# Minibinder design against a bacterial SCP orthologue domain-containing protein

The target was a bacterial SCP orthologue domain-containing protein from Micrococcales.

Target sequence: MARKIDPEQGRAAVLAWCADPNVGRAMRAMAVRFSLQELELQAPGRSVEVRVPPYGAVQVIEGPTHRRGTPPNVVELSPDSWLKLVVGDLAWDAAEEAGQVSASGSRADLSPYLPLLRRP

Starting binder sequence: MKIKKIIKEFLEEQGKDTDNLSLEIYIDEEGKEIDVAAYLDGNLVDLTPFYDKETKIFYINDGGYANEKENAKKYSIDESYFEQ

Every structure and every gain, loss or tie described here was computed rather than measured.

Round 1. The binder substitution A37L was predicted to be strongly detrimental to binding, relative to the starting design, which served as the template (the best design so far). Ala37, on the binder's second strand, had only grazed target Pro53 and Pro54. With leucine, no reliable complex emerged, perhaps because the larger side chain had too little room beside the prolines.

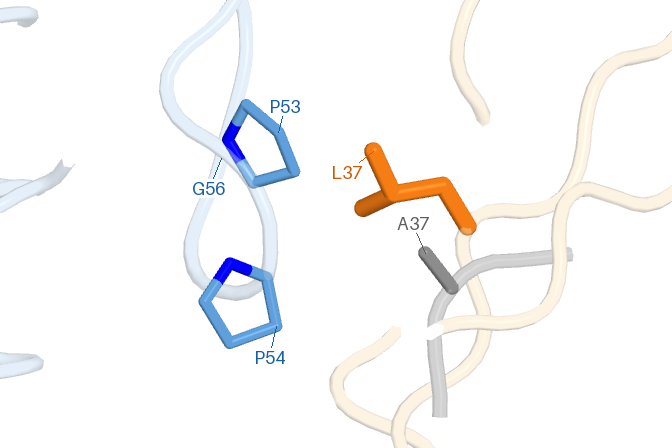
A37L near target Pro53, Pro54 and Gly56, with the old side chain gray, the new one orange and target residues blue. These views use one predicted model apiece and draw its polar contacts as dashes; the text follows the consensus of the predictions, so the two can differ.

Round 2. The Y26F/D35V variant was dropped, with far worse predicted binding and no dependable pose. In the template, binder Tyr26 on the first strand lay against target Pro53 and Pro54, while Asp35 on the second touched Pro54 and formed a salt bridge with target Arg25. Valine cannot make that bridge, a plausible cause, although Tyr26 lost its hydroxyl at the same time.

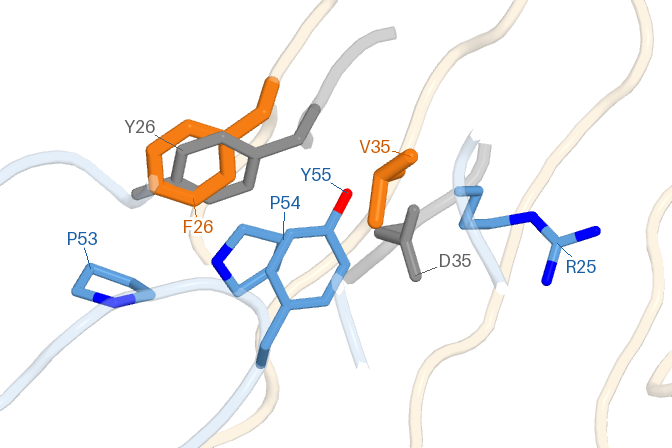
Y26F and D35V with target Arg25, Pro53, Pro54 and Tyr55.

Round 3. The E33K variant probably bound far worse, judging by the prediction. Binder Glu33, on the second strand, had rested against target Arg25, and the variant could not be placed with confidence. A positive lysine beside that arginine would be expected to repel it.

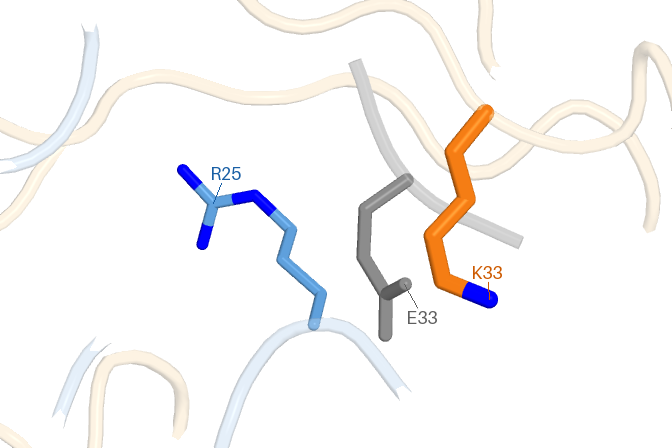
E33K with target Arg25.

Round 4. F50A was computed to be very harmful to binding. Phe50, on the binder's third strand, had packed against target Arg25, and without it no convincing complex formed. An arginine offers a hydrocarbon stem and a flat end to pack against, and alanine was presumably too small to cover either.

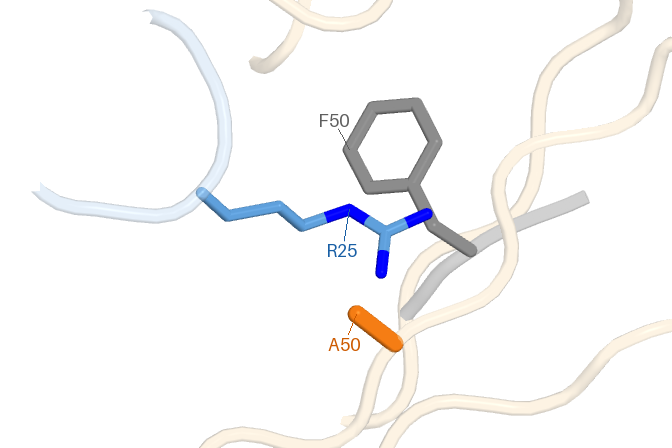
F50A with target Arg25.

Round 5. The A37V/E68H variant was discarded, as it was modelled to bind far worse. Its pose was uncertain. Binder loop residue Glu68 had formed salt bridges with target Arg25 and Arg33, which a mostly neutral histidine would be unlikely to keep. Valine also added bulk beside the target prolines, so either substitution could have been responsible.

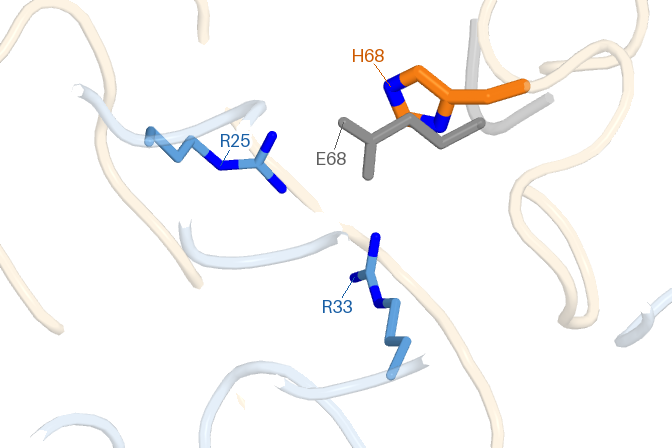
E68H with target Arg25 and Arg33, the variant laid onto the template's pose.

Round 6. The F50M variant was expected to bind far worse. It gave no trustworthy pose in which to look for the old contact with target Arg25. Methionine is hydrophobic, but its flexible chain may have been a poor stand-in for a firmly shaped side chain.

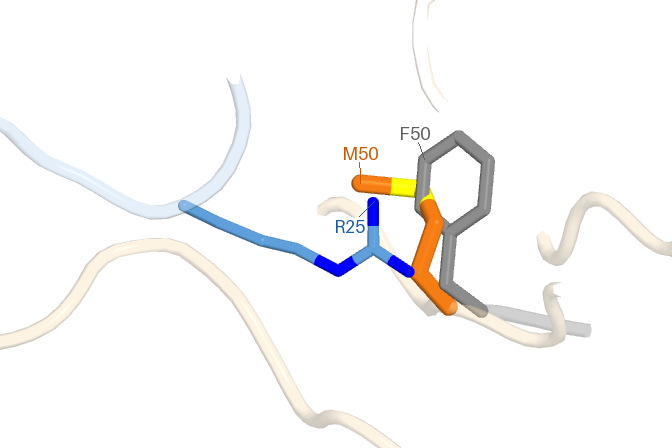
F50M with target Arg25.

Round 7. L44M was predicted to benefit binding, and the variant became the template. Leu44, in a binder loop, had barely reached target Gly56 and Ala57, whereas methionine packed against both and against Pro53 and Pro54. Its longer, unbranched chain apparently fitted this nonpolar patch better. Binder Tyr39 also gained packing with target Arg51, and binder Asn43 a hydrogen bond to target Glu49. Less favorably, binder Glu24 approached the like-charged target Glu76, and binder Tyr65 lost its hydrogen bond to the Ala57 backbone.

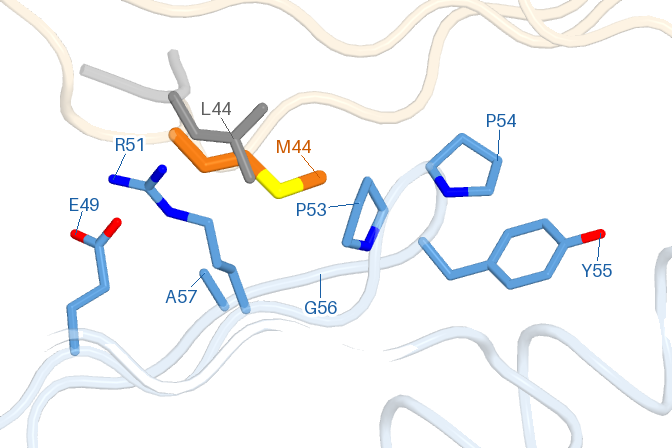
L44M with target Glu49, Arg51 and Pro53 through Ala57.

Round 8. The Y26M variant was set aside, with weaker predicted binding. Methionine still touched target Pro53 and Pro54, but binder Thr48 lost its packing against target Arg33. Flat aromatic rings stack well on proline, which a flexible chain may have been unable to match.

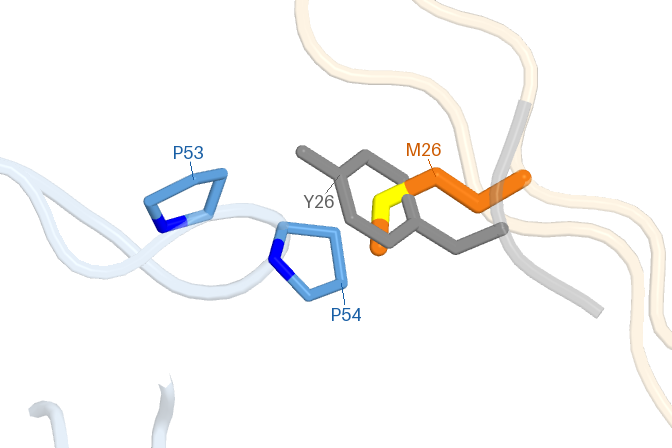
Y26M with target Pro53 and Pro54.

Round 9. The E68Y variant probably bound worse, according to the model. The glutamate's salt bridges to target Arg25 and Arg33 gave way to glancing contacts with those arginines and Ala26. This suggested that the position needed negative charge more than a large surface.

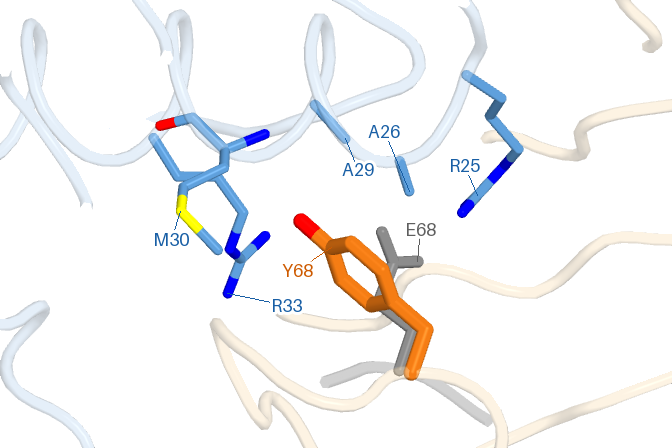
E68Y with target Arg25, Ala26, Ala29, Met30 and Arg33.

Round 10. V36Y was computed to be detrimental to binding. On the binder's second strand, valine and tyrosine alike only brushed target Pro54. The larger ring added no interaction, and the contacts did not explain the decline.

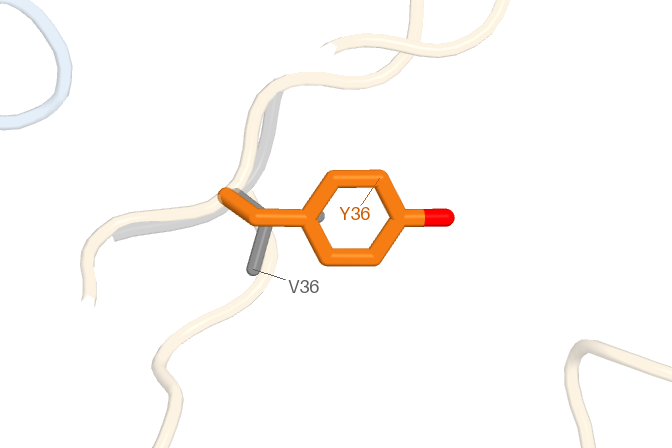
V36Y, with no target residue close enough to be drawn.

Round 11. The F50L variant brought neither gain nor loss in predicted binding, and the template kept Phe50. Leucine still packed against target Arg25, so a branched hydrophobic side chain could apparently replace the ring. Elsewhere, binder Gly63 gained a backbone hydrogen bond to target Lys4, binder Ala66 met target Met30, and binder Glu24 moved away from target Glu76. In exchange, binder Asp35 and Ala37 lost their packing with target Arg25 and Pro54, respectively.

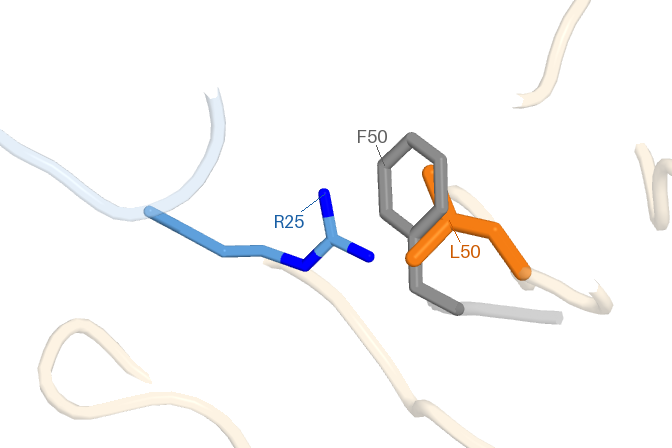
F50L with target Arg25.

Round 12. The D35Q variant was expected to bind far worse. Glutamine kept the packing with target Arg25 and Pro54 and added packing and a hydrogen bond with target Tyr55, but it lost the salt bridge to Arg25. Binder Glu33 formed a bridge to that arginine instead. The new contacts apparently could not replace a short acidic side chain at position 35.

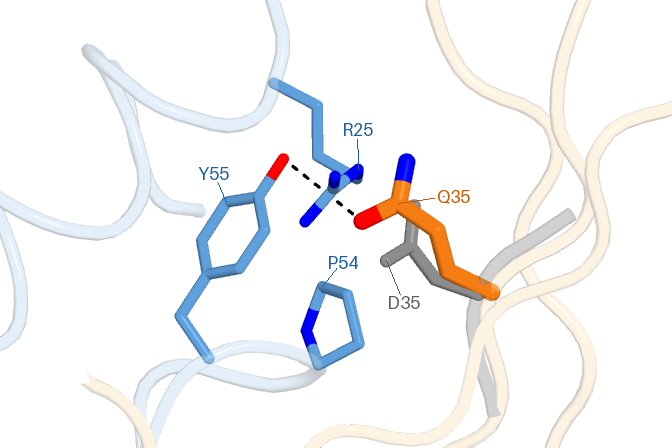
D35Q with target Arg25, Pro54 and Tyr55.

Round 13. F50Q was predicted to be unfavorable for binding. Glutamine remained against target Arg25, and binder Asp41 gained a salt bridge with target Arg68. A flexible, polar side chain probably made a poorer packing surface than phenylalanine or leucine.

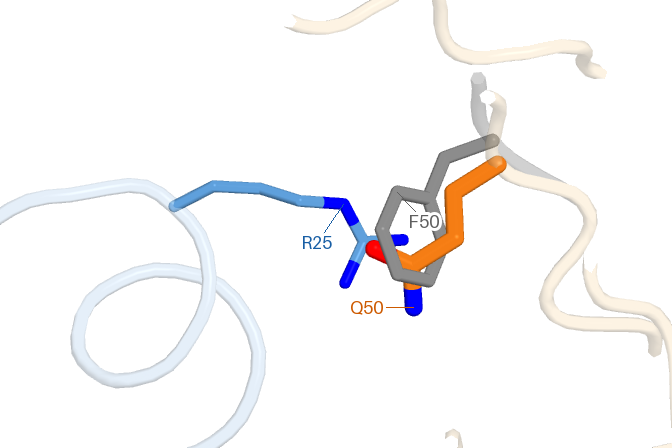
F50Q with target Arg25.

Round 14. The Y26H/N43S variant was a keeper, with better predicted binding, and it became the template. His26 lay against target Pro53 and Pro54 as tyrosine had, retaining an aromatic ring there. In the binder loop, Ser43 preserved the asparagine's hydrogen bond to target Glu49. The unchanged contacts did not account for the gain, and neither substitution could be credited alone.

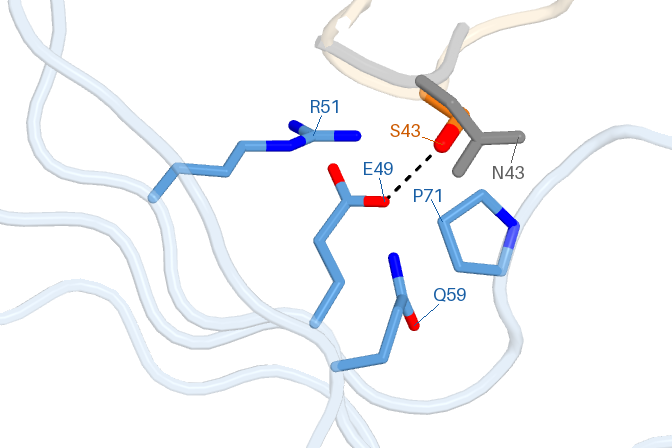
N43S with target Glu49, Arg51, Gln59 and Pro71.

Round 15. The D35E/Y39H variant probably bound far worse, going by the prediction. Glu35 kept the salt bridge to target Arg25 and the packing with Arg25 and Pro54. His39, on the same binder strand, still met target Arg51, and only the packing of binder Asp41 against target Gly69 disappeared. Glutamate may have been too long, as glutamine may have been, but the smaller ring at position 39 could equally have been the cause.

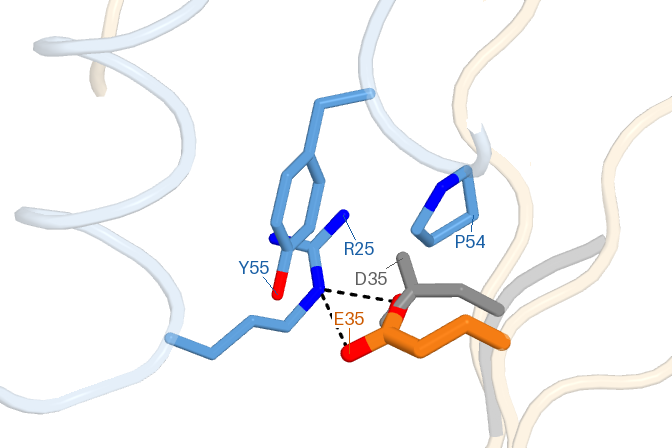
D35E with target Arg25, Pro54 and Tyr55.

Round 16. P49A was computed to be beneficial for binding and was carried into the template. Neither proline nor alanine at this position on the binder's third strand touched the target consistently. Binder Gly63 gained a backbone hydrogen bond to target Lys4, while binder Thr48 and Tyr65 lost their packing against target Arg33. The effect was presumably indirect, perhaps because removing proline relaxed the strand next to Phe50.

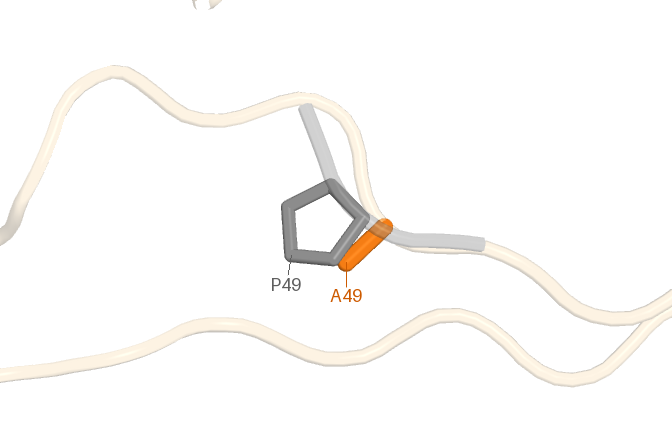
P49A, with no target residue close enough to be drawn.

Round 17. The M44R variant was dropped, as its modelled binding was far worse. Arginine kept the backbone hydrogen bond to target Glu49 and the contact with Ala57, and added a hydrogen bond to the Pro54 backbone. However, it gave up methionine's packing with target Arg51, Pro53, Pro54 and Gly56, and binder Asp35 lost packing with target Arg25. A positive charge seemed ill suited to a largely nonpolar patch bordered by Arg51.

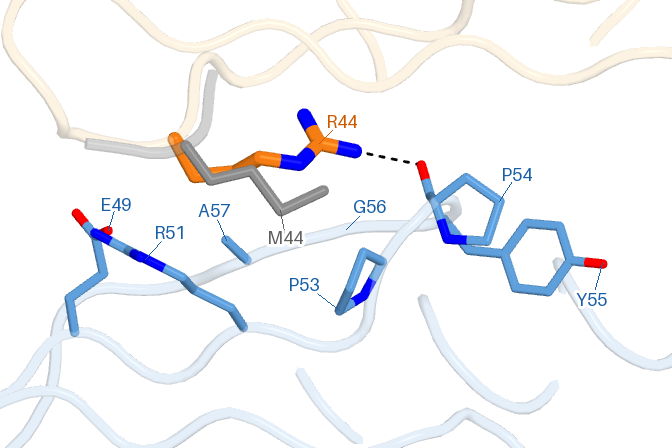
M44R with target Glu49, Arg51 and Pro53 through Ala57.

Round 18. The E33R/F50Y variant was expected to bind far worse. Both new side chains still lay against target Arg25, and binder Thr48 gained a hydrogen bond to target Arg33. Charge repulsion between binder position 33 and Arg25 was a likely cause, consistent with E33K, although the hydroxyl added at position 50 was not tested separately.

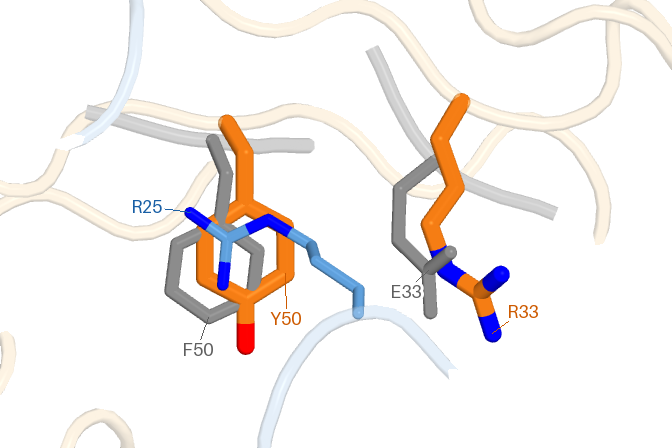
E33R and F50Y with target Arg25.

Round 19. M44K together with E68V was predicted to be strongly detrimental, and the template was retained. No reliable pose emerged. Lysine put a charge where binder Met44 had packed across the nonpolar patch, and valine removed the acid that had bridged target Arg25 and Arg33. Rounds 9 and 17 suggested that both could have contributed.

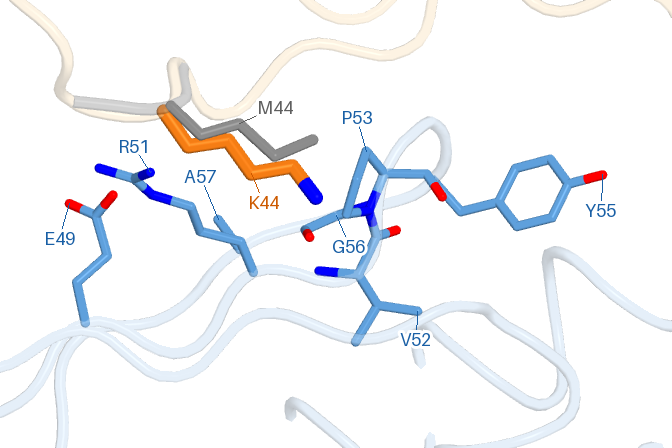
M44K with target Glu49, Arg51, Val52, Pro53, Tyr55, Gly56 and Ala57, the variant laid onto the template's pose.

The best design overall was the template from round 16, carrying Y26H, N43S, L44M and P49A. It had a confidently modelled interface and was predicted to bind far better than the starting design.

Final binder sequence: MKIKKIIKEFLEEQGKDTDNLSLEIHIDEEGKEIDVAAYLDGSMVDLTAFYDKETKIFYINDGGYANEKENAKKYSIDESYFEQ

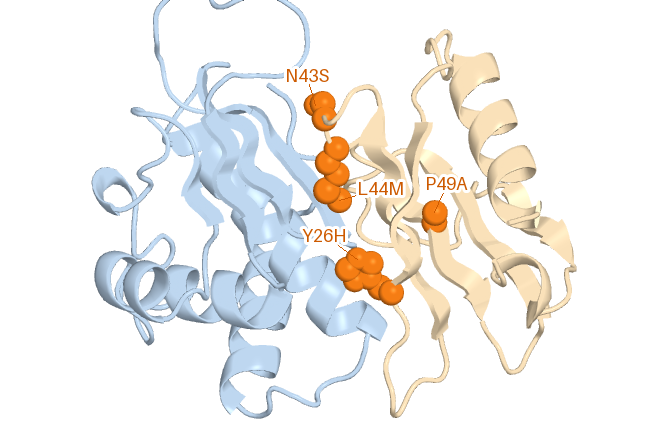
The final complex, with the target pale blue, the binder pale orange and the side chains that differ from the start as orange spheres.

Against target Arg25 and Arg33, the predictions favored acidic binder residues: Glu33 beside Arg25, the short Asp35 bridging to it, and Glu68 bridging both arginines. They also favored a firmly shaped hydrophobic side chain at binder position 50, where phenylalanine and leucine did about equally well.

Along the target stretch from Glu49 to Ala57, they favored the long, uncharged Met44, an aromatic ring at binder position 26 against Pro53 and Pro54, and a small Ala37. The best design also used binder Ser43 to hydrogen bond with target Glu49 and binder Tyr39 to pack against Arg51, although neither was tested alone. Just outside the interface, alanine was preferred to proline at binder position 49.

The predictions argued against positive charge at binder positions 33 and 44, loss of the acid at 35 or 68, and added bulk at 36 or 37. They also disfavored methionine at 26 and small or flexible side chains at 50. A new hydrogen bond or salt bridge did not rescue variants that gave up these features.